Target, Ragulator complex protein LAMTOR5: MESVLEKHLDDTMKSPGVMGVLCTDSHGLNLGSRGTLTEKHAGVVSVLAAQATQLSPDPMDVPVVCLESDNGNILIMKHSDITVAMHKVSS

Starting nanobody: QVQLVESGGGLVQAGGSLRLSCTASGYTEGIYATAWYRQAPGKERELVAAIYKDGSTYYADSVKGRFTISRDNTKNTVSLQMDSLKPEDTAVYYCNARSLDLRRIETSKFWGQGTQVTVSS

The site combined a target loop carrying Asp58, Met60, Asp61 and Val62, a largely hydrophobic strand surface including Leu75, Met77, Val84 and Met86, and a helix bearing His8. The nanobody initially met the loop with framework and CDR residues, while CDR3 also covered the strands and reached the helix.

All structures and binding effects described here were predicted, not measured. Each mutant carried one substitution in the template, the best nanobody design at that point. Numbering is sequential along each chain and follows no antibody scheme.

## Leu100 to Pro

Leu100 to Pro in CDR3 produced weaker predicted binding. Leucine had rested against target Met77 and His79. The mutant could not be placed reliably, but proline may have reduced that packing or constrained the backbone unfavorably.

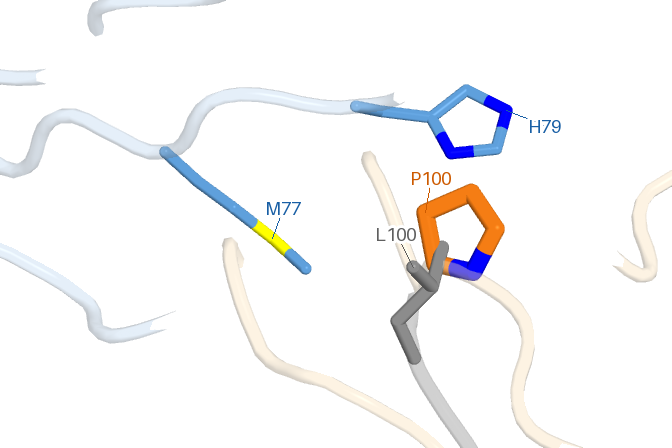
Leu100 to Pro beside target Met77 and His79, with the old side chain gray, the new one orange and target residues blue. The close-ups each come from a single predicted structure, whose polar contacts are dashed; a bond that most other predictions lack is treated as absent in the text.

## Tyr32 to Ile

The Tyr32 to Ile mutant was a worse predicted binder than the template. This CDR1 tyrosine had hydrogen-bonded to the target's Met60 backbone and contacted Val62 and His79. No dependable complex emerged; loss of the ring and hydroxyl was a plausible cause.

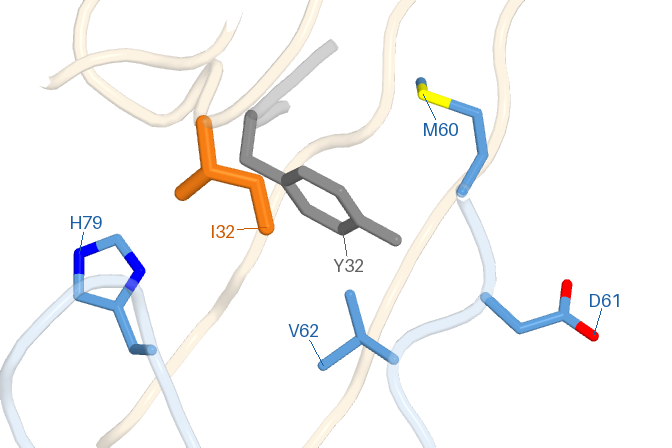
Tyr32 to Ile beside target Met60, Asp61, Val62 and His79.

## Tyr52 to Trp

With Tyr52 to Trp in CDR2, the nanobody was predicted to bind more tightly. Tyrosine had only grazed target Met60, whereas the larger indole packed against it, probably burying the methionine better. Binder Tyr32 also gained a hydrogen bond to the target's Val62 backbone. This mutant became the template.

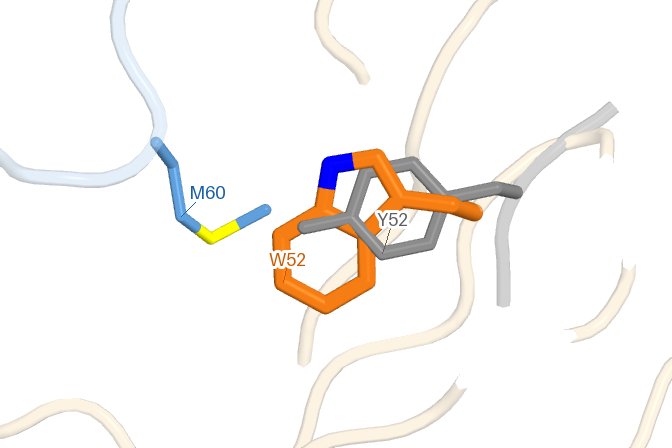
Tyr52 to Trp beside target Met60.

## Arg98 to Lys

Arg98 to Lys in CDR3 produced much weaker computed binding. Arginine had formed salt bridges with target Asp58 and Asp61 while lying against Met60. The mutant's placement was uncertain, but positive charge alone seemed insufficient without the broad guanidinium group.

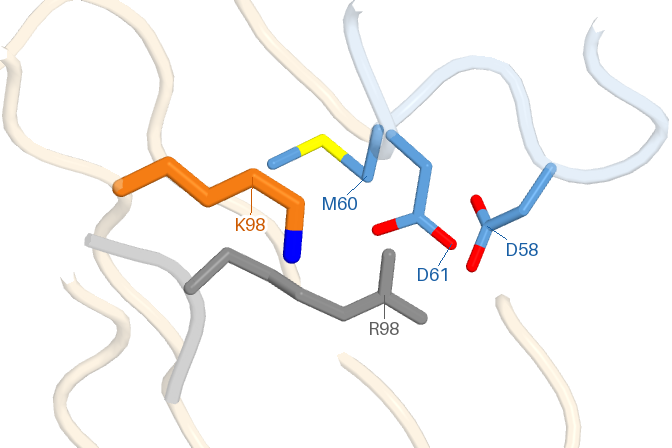
Arg98 to Lys beside target Asp58, Met60 and Asp61.

## Thr107 to Ile

The Thr107 to Ile mutant was a far worse predicted binder than the template. This CDR3 threonine had contacted target Val62. No reliable arrangement was found, leaving added bulk and hydroxyl loss as possible causes.

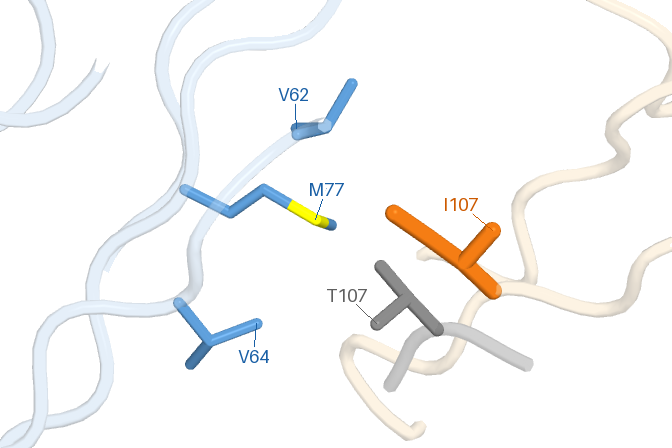
Thr107 to Ile beside target Val62, Val64 and Met77.

## Lys109 to Tyr

With Lys109 to Tyr in CDR3, the nanobody was expected to bind far less tightly. Neutral tyrosine could not reproduce lysine's salt bridge with target Asp61, although without a trustworthy complex that loss could not be separated from a poor fit of the ring.

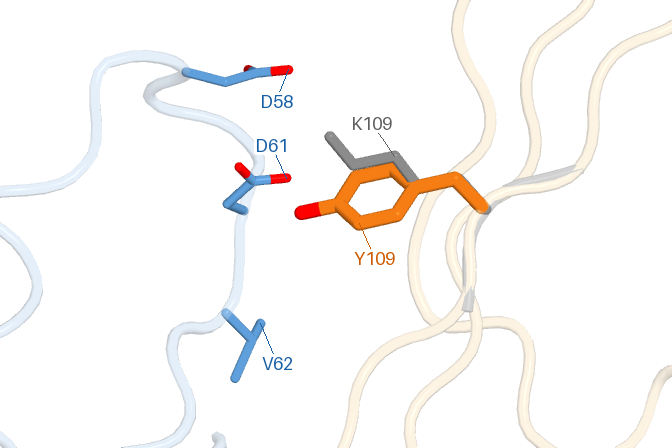
Lys109 to Tyr, overlaid on the template's pose, beside target Asp58, Asp61 and Val62.

## Thr107 to Leu

Thr107 to Leu produced much weaker predicted binding. As with isoleucine, no well-defined complex resulted. Together, these mutants suggested that the position beside target Val62 suited a small polar residue better than a larger hydrophobic one.

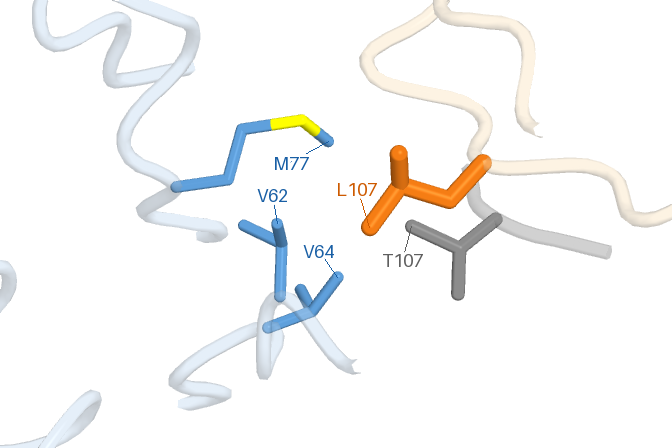
Thr107 to Leu beside target Val62, Val64 and Met77.

## Ala33 to Leu

The Ala33 to Leu mutant was computed to be a far worse binder than the template. This CDR1 alanine had lightly touched target Met60. Leucine may have crowded the space around that methionine, though its position remained uncertain.

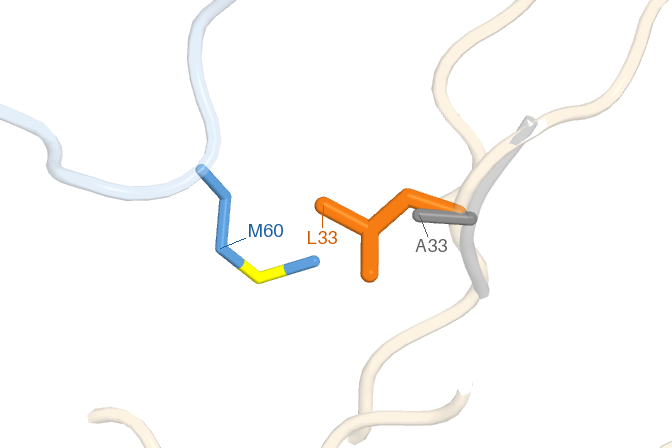
Ala33 to Leu, overlaid on the template's pose, beside target Met60.

## Arg104 to Leu

With Arg104 to Leu in CDR3, the nanobody was predicted to bind about as tightly. Both side chains merely brushed target Leu75 and Met86, so greater hydrophobicity apparently had little to act on. The template kept arginine.

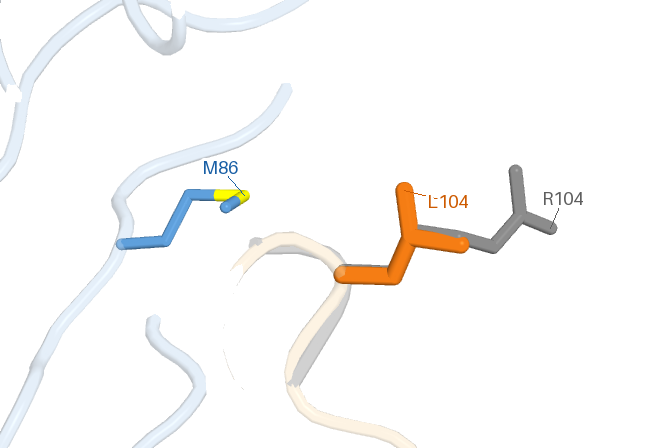
Arg104 to Leu beside target Met86.

## Glu106 to Phe

Glu106 to Phe in CDR3 produced much weaker modelled binding. Glutamate had made only marginal contact with target Met77, and the mutant had no reliable placement. The contacts did not explain the loss.

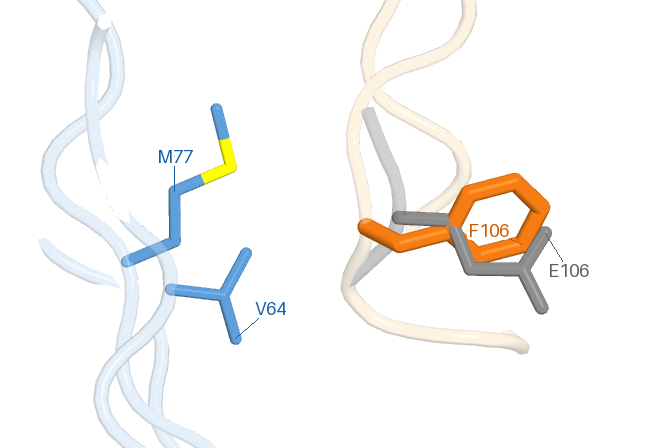
Glu106 to Phe beside target Val64 and Met77.

## Arg103 to Tyr

The Arg103 to Tyr mutant was a far better predicted binder than the template, and replaced it. This CDR3 arginine had packed against target His8. Tyrosine contacted target Leu5, His8, Cys23 and Val84 and made a backbone hydrogen bond to Thr12, suggesting that its ring filled a partly hydrophobic recess between helix and strands. Binder Leu102 gained contact with target Ile82, while binder Thr107 lost its packing against target Val62.

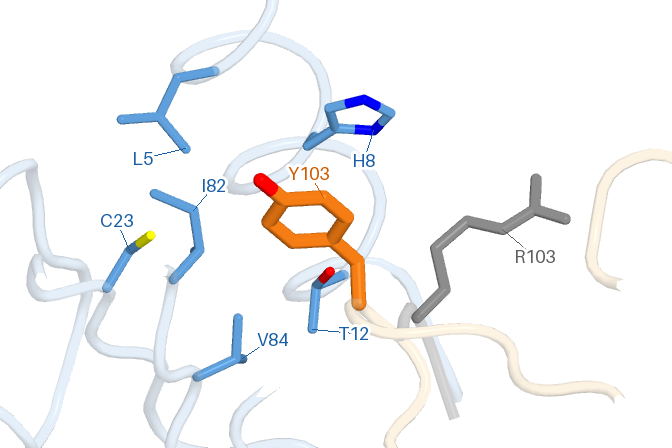
Arg103 to Tyr beside target Leu5, His8, Thr12, Cys23, Ile82 and Val84.

## Leu100 to Val

With Leu100 to Val, the nanobody was expected to bind about as tightly. Valine lost contact with target Val62 but still reached Met77 and His79, which apparently sufficed. Leucine was retained.

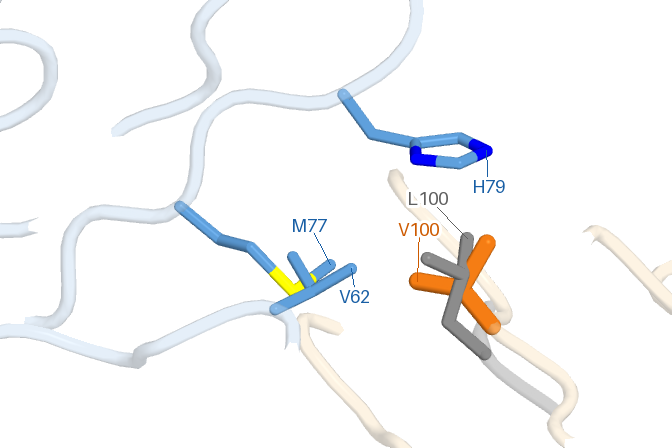
Leu100 to Val beside target Val62, Met77 and His79.

## Arg98 to Thr

Arg98 to Thr produced much weaker predicted binding. The salt bridges to target Asp58 and Asp61 disappeared, and threonine scarcely reached Met60. New contacts elsewhere, including binder Leu47 and Trp52 against target Pro59, seemingly could not compensate.

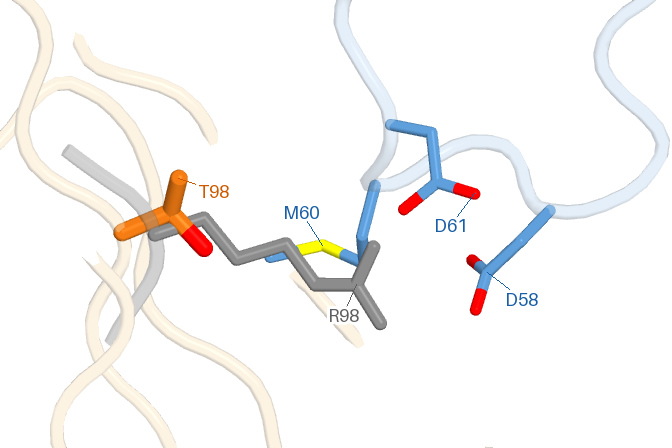
Arg98 to Thr beside target Asp58, Met60 and Asp61.

## Arg104 to His

The Arg104 to His mutant was a far worse predicted binder than the template. Arginine had skimmed target Ser15 and Met86; histidine skimmed Leu75 and Met86. Since leucine had been tolerated, the effect may have been indirect: binder Leu100 lost packing against target Val62 and Met77, and binder Tyr32 lost its hydrogen bond to Val62.

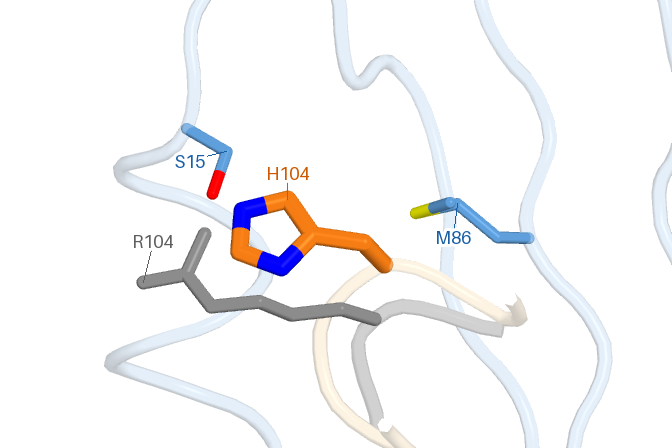
Arg104 to His beside target Ser15 and Met86.

## Ile105 to Leu

With Ile105 to Leu in CDR3, the nanobody was computed to bind less tightly. Leucine kept contact with target Leu75, Met77, Val84, Ala85 and Met86 but lost Val64 and Ile76. Binder Leu102 also lost target Met77 and Ile82. Isoleucine's branching probably matched the strand surface better.

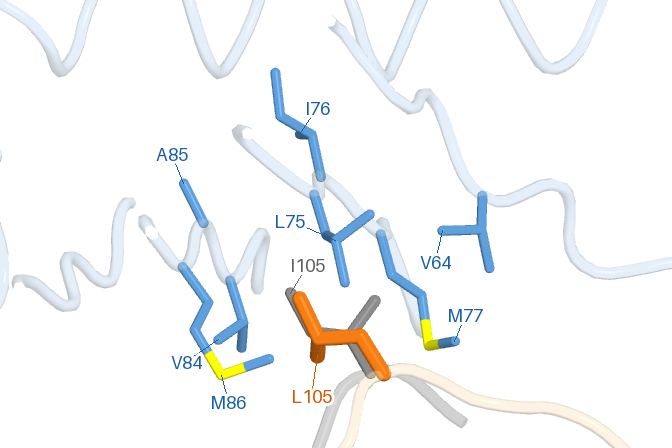
Ile105 to Leu beside target Val64, Leu75 through Met77, and Val84 through Met86.

## Arg98 to Ile

Arg98 to Ile produced much weaker modelled binding. Isoleucine preserved packing against target Met60 but not the salt bridges, and binder Tyr32 lost its hydrogen bonds to the target backbone. Alongside lysine and threonine, this suggested a need for both arginine's charge and its geometry.

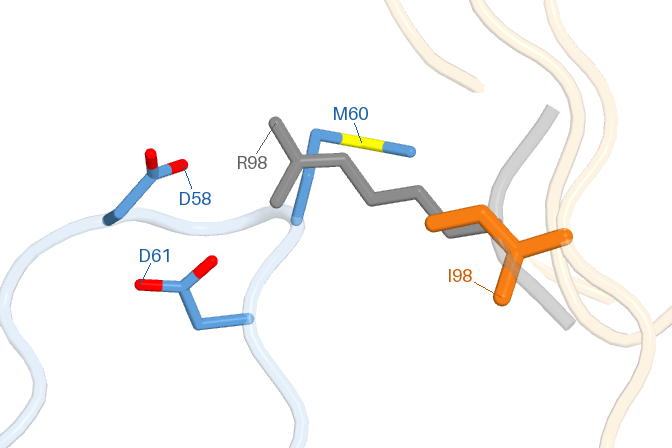
Arg98 to Ile beside target Asp58, Met60 and Asp61.

## Tyr103 to Ile

The Tyr103 to Ile mutant was a far worse predicted binder than the template. Tyrosine's packing and backbone hydrogen bond gave way to glancing contacts with target His8, Asp11, Thr12, Ser15 and Met86. Binder Leu102 also lost target Ile82 and Val84. Hydrophobicity without the ring's shape and reach appeared insufficient.

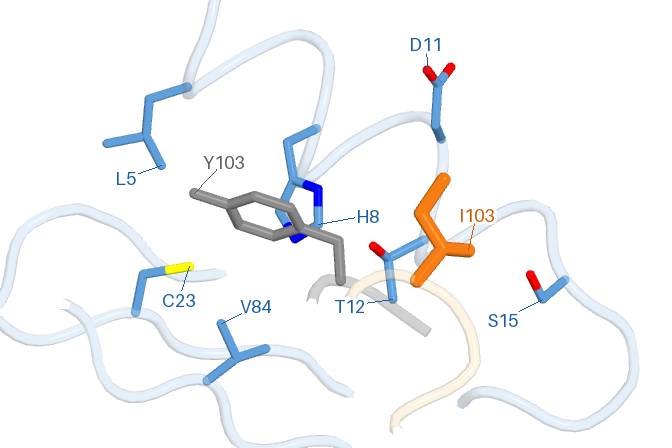
Tyr103 to Ile beside target Leu5, His8, Asp11, Thr12, Ser15, Cys23 and Val84.

## Ala33 to Gly

With Ala33 to Gly, the nanobody was predicted to bind more tightly, and the substitution was kept. Both residues only grazed target Met60, but binder Tyr37 gained a hydrogen bond to target Asp58, and binder Leu47 and Trp52 packed against target Pro59. Binder Tyr32 lost its hydrogen bond to target Val62, and binder Lys109 its salt bridge. Given leucine's opposite effect, less bulk may have let the target loop settle more favorably.

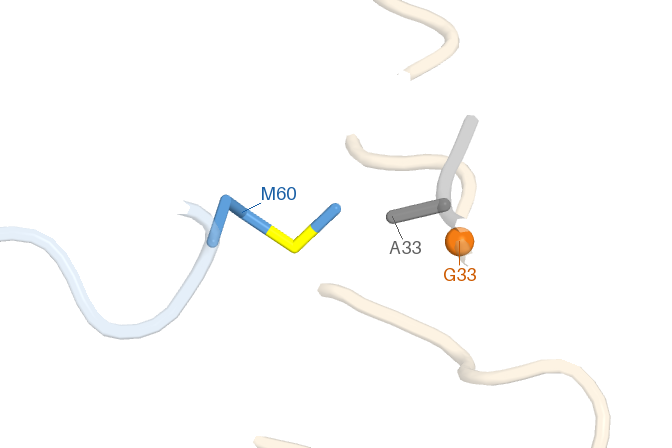
Ala33 to Gly beside target Met60.

## Final design and target preferences

The best design combined Tyr52 to Trp, Arg103 to Tyr and Ala33 to Gly. Its interface was modelled with confidence, and its predicted binding far exceeded that of the starting nanobody.

Final sequence: QVQLVESGGGLVQAGGSLRLSCTASGYTEGIYGTAWYRQAPGKERELVAAIWKDGSTYYADSVKGRFTISRDNTKNTVSLQMDSLKPEDTAVYYCNARSLDLYRIETSKFWGQGTQVTVSS

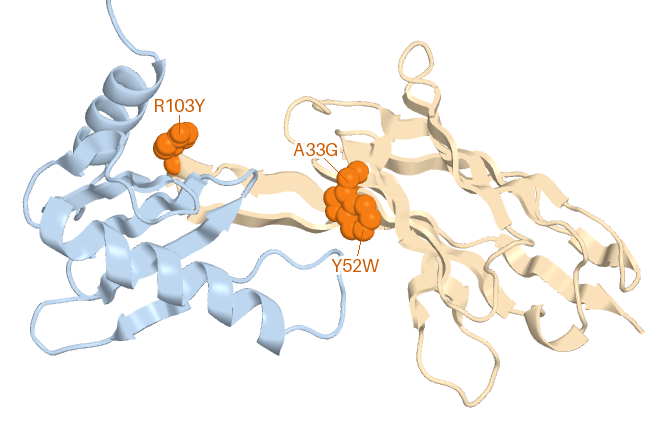
The final complex, with the target pale blue, the binder pale orange and side chains that differ from the start as orange spheres.

At the target's acidic loop, the predictions favored binder Arg98 bridging the aspartates, with Tyr32 bonding to the backbone, Trp52 covering the methionine and minimal bulk at position 33. Over the target strands, they favored aliphatic binder residues: Ile105, and Leu or Val at 100, accompanied by Leu102, which was never varied. Between helix and strands, they favored aromatic Tyr103.

The predictions argued against replacing binder Arg98, even with lysine, and against Ile at 32 or 103, Pro at 100 and Leu at 105. Light or dispensable contacts did not make a binder position safe to change: Leu at 33, His at 104, Phe at 106, Ile or Leu at 107 and Tyr at 109 each sharply weakened predicted binding.